A minibinder against an Hpt domain

The starting design was a helical minibinder of 91 residues, set with its fifth helix and a loop against the helices of an Hpt domain-containing protein from Oceanospirillaceae. All structures and binding effects described here were predicted by computation, and none is an experimental observation.

Target: MKLQDHFDSESLDILRDVMDDEFDDLITLFVNDSESRLPKMNAAWVQQDVAGLGNLSHSFKGASGNVCAAALSHCNKELEDFLRDKEADDVDWTEARQLLAAINQEFAAVKECIQRHFH

Starting binder: MSALARLLDDEELARLIEENGAFDGYADEAARLIRELVERYGDELDSEEISEAVREFYERFAPGASRADRMYGIAFVKAAVVLKLRELRAR

Predicted complex (target, then binder):
Amino acid sequence: MKLQDHFDSESLDILRDVMDDEFDDLITLFVNDSESRLPKMNAAWVQQDVAGLGNLSHSFKGASGNVCAAALSHCNKELEDFLRDKEADDVDWTEARQLLAAINQEFAAVKECIQRHFH
Amino acid sequence: MSALARLLDDEELARLIEENGAFDGYADEAARLIRELVERYGDELDSEEISEAVREFYERFAPGASRADRMYGIAFVKAAVVLKLRELRAR
Repeated sequence: MKLQDHFDSESLDILRDVMDDEFDDLITLFVNDSESRLPKMNAAWVQQDVAGLGNLSHSFKGASGNVCAAALSHCNKELEDFLRDKEADDVDWTEARQLLAAINQEFAAVKECIQRHFH
Repeated sequence: MSALARLLDDEELARLIEENGAFDGYADEAARLIRELVERYGDELDSEEISEAVREFYERFAPGASRADRMYGIAFVKAAVVLKLRELRAR
């Protein structure tokens, strides 16, 4: 598993430098925050809650960007864009599920990448 | 050029703040905070002073923000200030 497949490595180097001894705390908070968020996203999909799922993908996109997890941020942007300006009856929920699955898969890869490369 | 390098342009900074989500609804205020930190402190700004300024920002504009969100904001502002200072010194 290569770091640059999941992270913007140049931005990550800057982030390590500016955060210094707070970097590990930032990454730990991000992982915990993300693990709390994913069940809520799955529940929003089950309930066809377009606004809820859109808001969760928006905030996950932002959080991912802030830790330089560029691929994960992109996956969340795709789900956010897919849901924008739609009502529940207008959404292809099979495609929404595929986009949500990509988010879950990328987050799992991000956790593995952190385990292998950040310690 | 990394995504963080684009923070050197004031218009790009506001746009990146809006896209980032860390300061939803307060992008103009966050851009002002970053400019004020760069202008006020220059080379003498220490990391703890930036962290405290960002915490005060959250208490004013988003007191309900989670610990994770506040840490994202601290990370964003520290990176933006460092990159802006590097840009100014290179000119």

On that helix, the binder's Met71 lay against target Met19, Leu26 and Leu29, while its Tyr72 met target Leu26, Phe30, Ala63 and Asn66 and hydrogen-bonded to Asp33. Binder Ile74 and Ala75 touched target Met19, and binder Lys78 paired with target Glu22. In the loop, binder Asn20 and Asp24 hydrogen-bonded to target Asn66 and His58, respectively. Each step edited the reference, meaning the best binder so far.

The first step changed serine 2 to alanine, asparagine 20 to tyrosine and alanine 75 to methionine, and scored far below the reference. Binder Tyr20 gave up the hydrogen bond to target Asn66 for a backbone bond to Gly62. Binder Met75 reached target Leu15, Leu26 and Asn66, but neighbouring Met71 lost target Met19, suggesting crowding.

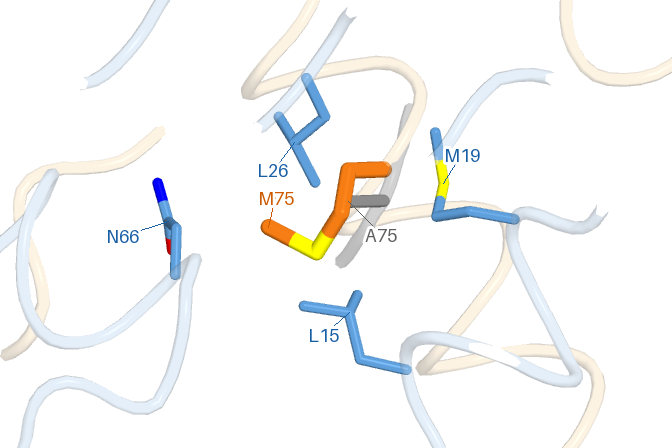
Alanine 75 to methionine, with the old side chain gray, the new one orange, and target Leu15, Met19, Leu26 and Asn66 blue. Here and below, any dashes link polar atoms that lie close in one sampled model; the description keeps to bonds found in a majority of the models.

Glycine 21 to tyrosine, arginine 67 to valine and alanine 75 to phenylalanine were together predicted to impair binding severely. Binder Val67 no longer reached target Leu29. The ring at 75 spread across target Met19, Asp25, Leu26 and Leu29, the binder shifted, and its Met71 lost target Met19 and Leu26. Bulk at 75 may again have displaced existing packing.

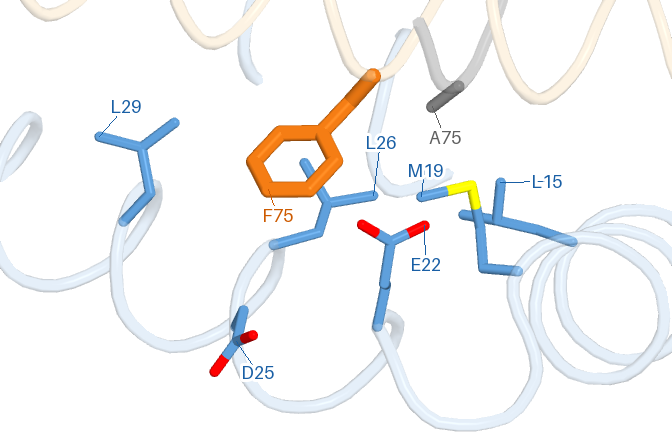
Alanine 75 to phenylalanine among target Leu15, Met19, Glu22, Asp25, Leu26 and Leu29.

A step combining glutamate 19 to glutamine, glycine 21 to arginine, aspartate 24 to glycine and lysine 78 to arginine scored below the reference. Binder Arg78 kept the salt bridge to target Glu22 and bonded to the backbone of Val18 and Met19. Binder Arg21 leaned on target His58, but Gly24 lost the hydrogen bond to it, perhaps outweighing these gains.

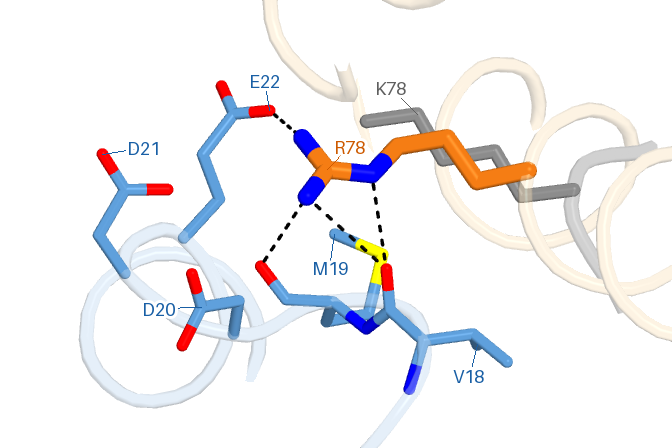
Lysine 78 to arginine beside target Val18, Met19, Asp20, Asp21 and Glu22.

Alanine 30 to methionine, glutamate 49 to isoleucine, isoleucine 74 to leucine and valine 82 to lysine were predicted to improve binding, and this variant became the reference. Binder Lys82 preserved the valine's contact with target Val18 and added a salt bridge to Asp17, plausibly because lysine offers both a hydrocarbon stem and a charged tip. Binder Leu74 only grazed the target and positions 30 and 49 stayed clear of it, while the loop drew up to target Gly62. No edit could be credited alone.

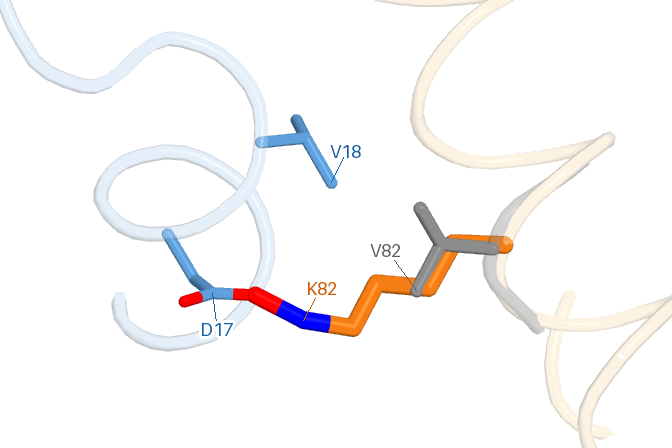
Valine 82 to lysine with target Asp17 and Val18.

Next came alanine 3 to glutamate, aspartate 24 to glutamate, alanine 31 to leucine and glutamate 36 to arginine, predicted to be highly damaging. The binder could not be placed reliably. Of these positions only 24 had engaged the target, at His58, so the cause could have lain there or within the binder's fold.

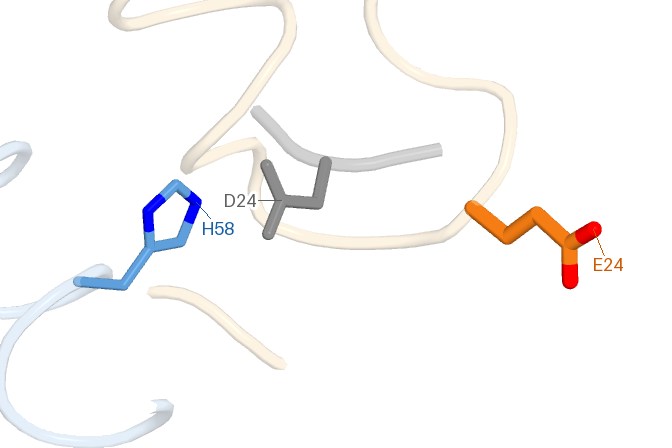
Aspartate 24 to glutamate near target His58, with the variant laid onto the earlier pose.

With phenylalanine 23 to leucine, leucine 74 to tyrosine, phenylalanine 76 to histidine and lysine 82 to phenylalanine, the binder scored below the reference. Its Tyr74 gained a hydrogen bond to target Glu22, but its Leu23 fell away from target Asn66. Binder Phe82 covered target Ile14 and Val18 while forfeiting the Asp17 salt bridge, which suggested that nonpolar contact was an incomplete substitute for charge.

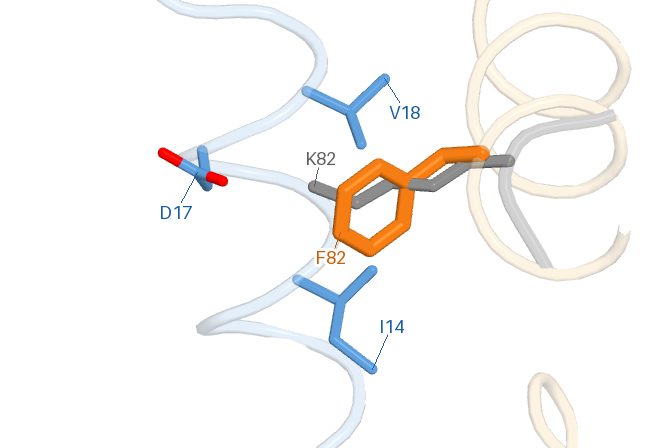
Lysine 82 to phenylalanine with target Ile14, Asp17 and Val18.

Leucine 74 to histidine, alanine 75 to isoleucine and lysine 78 to methionine were predicted to destabilize the complex greatly. No dependable arrangement emerged. The edits removed the charge that had paired with target Glu22 and put a branched side chain where alanine had met target Met19, and either could have contributed.

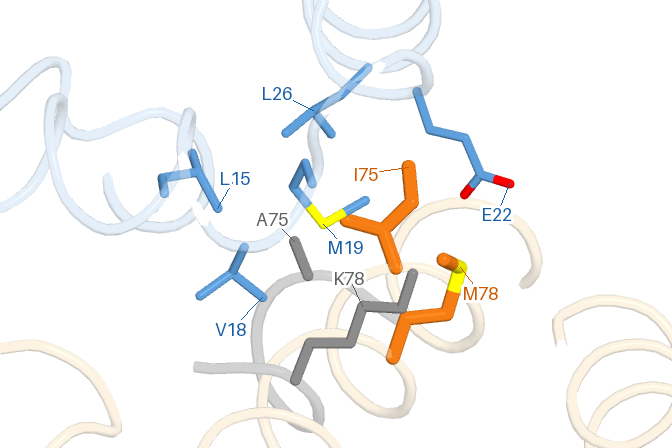
Alanine 75 to isoleucine and lysine 78 to methionine near target Leu15, Val18, Met19, Glu22 and Leu26.

The variant carrying arginine 6 to glutamate, glutamate 19 to glutamine and methionine 71 to isoleucine scored far below the reference. Its position on the target was uncertain. Binder Met71 had spanned target Met19, Leu26 and Leu29, a surface that a shorter, branched chain might follow poorly.

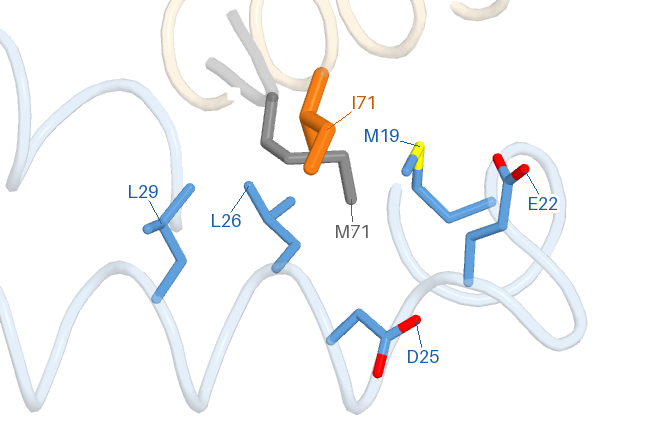
Methionine 71 to isoleucine near target Met19, Glu22, Asp25, Leu26 and Leu29.

Glutamate 19 to glutamine, valine 38 to alanine, phenylalanine 61 to glutamate and methionine 71 to leucine were predicted to impair binding sharply. Binder Leu71 held target Leu26 and Leu29 but traded Met19 for Asp25. The pose moved, and the binder lost its backbone bonds to target Lys61 and Gly62. The edits at 38 and 61, away from the interface, may also have weakened the fold.

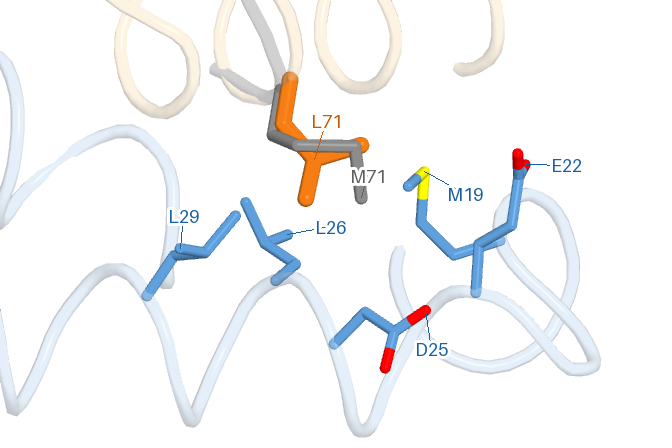
Methionine 71 to leucine with target Met19, Glu22, Asp25, Leu26 and Leu29.

Changing phenylalanine 23 to methionine, aspartate 24 to glutamate and phenylalanine 76 to leucine was predicted to be damaging. Both binder rings had touched target Asn66, and neither replacement did. Binder Glu24 kept its charge yet lost target His58, hinting that length mattered, and binder Asn20 lost its bond to target Asn66.

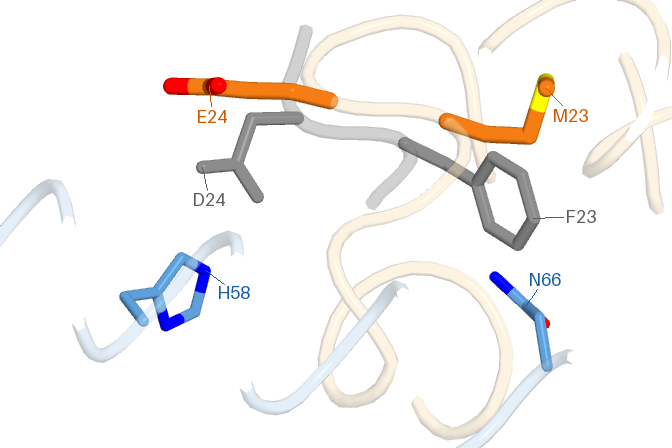
Aspartate 24 to glutamate and phenylalanine 23 to methionine near target His58 and Asn66.

Arginine 6 to alanine, phenylalanine 61 to aspartate, leucine 74 to threonine and leucine 85 to lysine together scored far below the reference. At the edited sites, only the light touch of binder Leu74 on target Met19 and Glu22 disappeared, too little to explain the result. Backbone bonds to target Lys61 and Gly62 also vanished, possibly because a charge replacing the binder's Phe61 disturbed its fold.

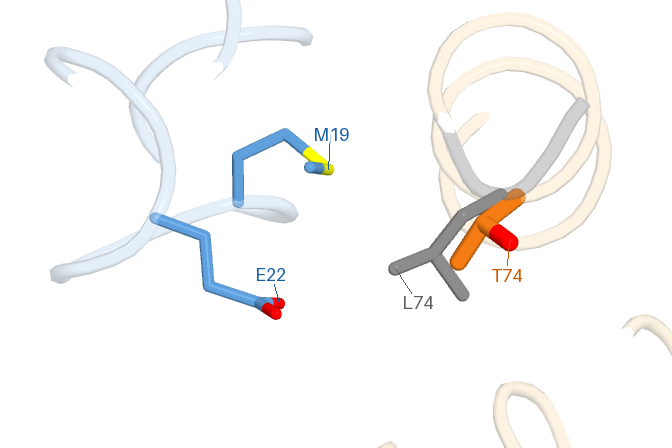
Leucine 74 to threonine near target Met19 and Glu22.

A large loss of predicted binding followed methionine 1 to glutamine, glycine 21 to proline and arginine 67 to methionine. No convincing pose was found. Binder Met1 had rested on target Ser11 and Leu15, and binder Arg67 on target Leu29. Proline may also have constrained the loop where glycine had skimmed target His58, Ser59 and Gly62.

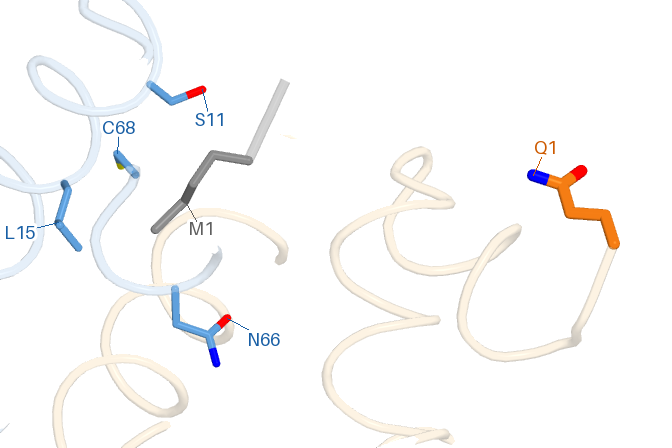
Methionine 1 to glutamine near target Ser11, Leu15, Asn66 and Cys68, with the variant laid onto the earlier pose.

Aspartate 24 to serine, arginine 67 to aspartate and tyrosine 72 to lysine were predicted to be severely damaging. The binder's placement was again unresolved. All three original residues had engaged the target, and lysine, though able in principle to pair with target Asp33, had no ring to lay against Leu26 and Phe30.

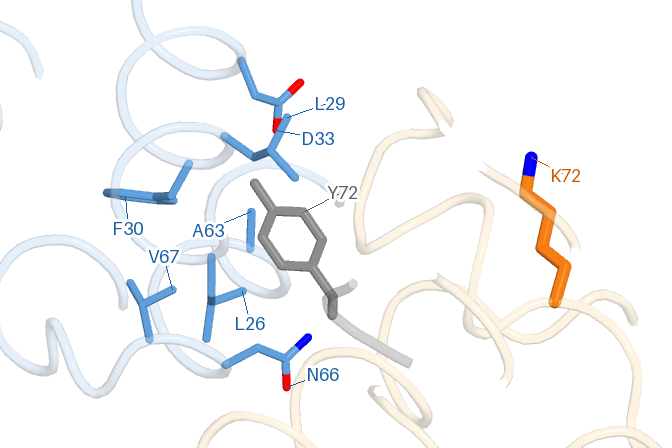
Tyrosine 72 to lysine, laid onto the earlier pose, among target Leu26, Leu29, Phe30, Asp33, Ala63, Asn66 and Val67.

Glutamate 19 to glutamine, tyrosine 72 to glutamate and alanine 79 to serine gave a design that scored far below the reference. Binder Gln19 lost the backbone bond to target Lys61. Binder Glu72 retained only target Ala63 from the tyrosine's packing and set a negative charge beside target Asp33, probably turning a hydrogen bond into repulsion.

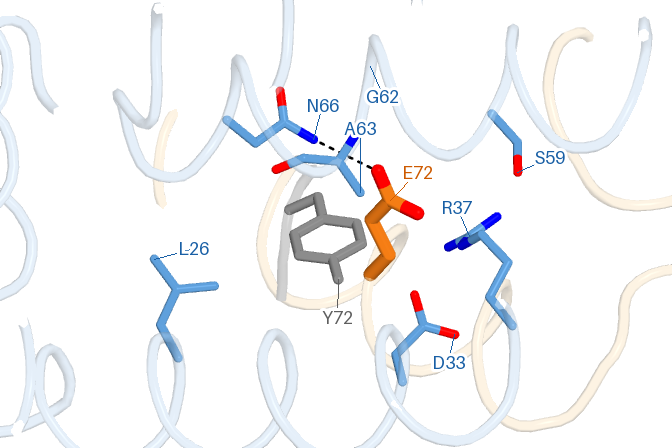
Tyrosine 72 to glutamate among target Leu26, Asp33, Arg37, Ser59, Gly62, Ala63 and Asn66.

Arginine 40 to glutamate, alanine 80 to leucine and leucine 85 to lysine were predicted to be advantageous, and all were carried into a new reference. None touched the target steadily, so any effect was presumably indirect. Binder Leu74 settled onto target Met19, and binder Lys82 and Leu83 onto target Ile14, while binder Met1 and Phe23 released target Ser11 and Asn66, respectively.

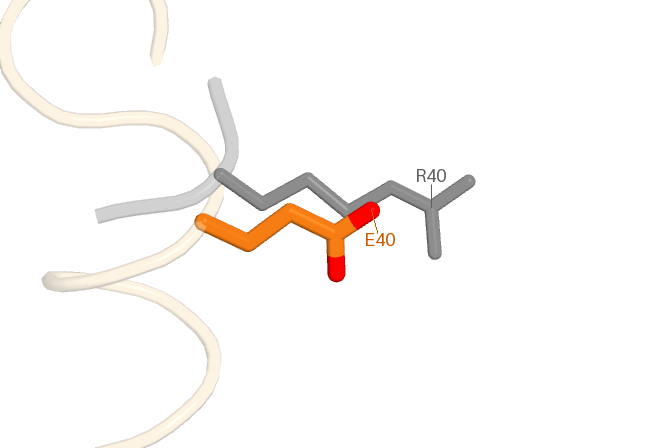
Arginine 40 to glutamate, with no target residue close enough to be drawn.

Alanine 22 to threonine, methionine 71 to valine and phenylalanine 76 to methionine were predicted to destabilize the complex markedly. Binder Thr22 and Met76 engaged target Asn66, but binder Asn20 lost its bond there. Of the methionine's contacts with target Glu22, Asp25, Leu26 and Leu29, Val71 kept only the last. The binder shifted, and new salt bridges to target Lys61 and Arg37 apparently did not compensate.

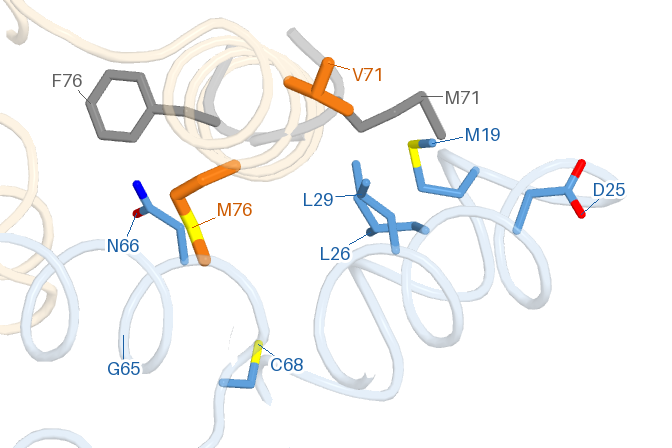
Methionine 71 to valine and phenylalanine 76 to methionine near target Met19, Asp25, Leu26, Leu29, Gly65, Asn66 and Cys68.

The combination of aspartate 24 to tyrosine, tyrosine 72 to threonine and arginine 86 to tryptophan scored far below the reference. It yielded no trustworthy pose. Binder Asp24 had bonded to target His58 and Arg86 had lain on target Ile14, while threonine was probably too short to bridge target Phe30 and Asp33 as tyrosine had.

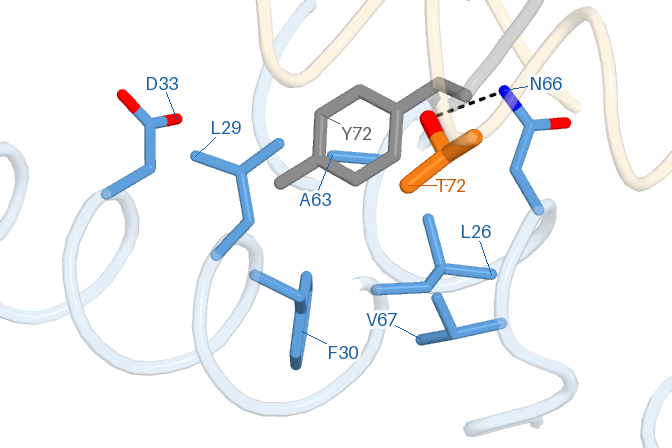
Tyrosine 72 to threonine near target Leu26, Leu29, Phe30, Asp33, Ala63, Asn66 and Val67.

The best design combined the edits of the fourth and fifteenth steps. It scored far above the start, with a confidently predicted interface.

Final binder: MSALARLLDDEELARLIEENGAFDGYADEMARLIRELVEEYGDELDSEIISEAVREFYERFAPGASRADRMYGLAFVKALVKLKKRELRAR

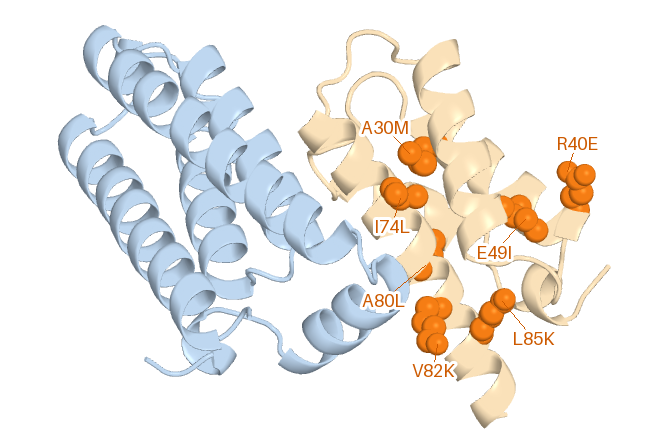
The whole final complex, with the target pale blue, the binder pale orange and side chains that differ from the start as orange spheres.

The predictions favored a binder helix that covered the target's nonpolar surface and met the acids along its edge. At the center, this meant flexible Met71 over target Leu26 and Leu29, and Tyr72 with its ring on target Phe30 and its hydroxyl at Asp33. Small Ala75 and aliphatic Leu74 suited target Met19. Binder Lys78 and Lys82 lay on target Val18 while pairing with Glu22 and Asp17, and binder Leu83 and Arg86 covered target Ile14. In the loop, the short polar Asn20 and Asp24 suited target Asn66 and His58.

Since edits always came in groups, the cautions remain inferences. The predictions disfavored variants with more bulk at binder position 75, branched residues at 71, no aromatic ring at 72, no positive charge at 78 or 82, an acid in place of Phe61, or any tested substitute for Asp24. New contacts seldom helped when established ones were lost.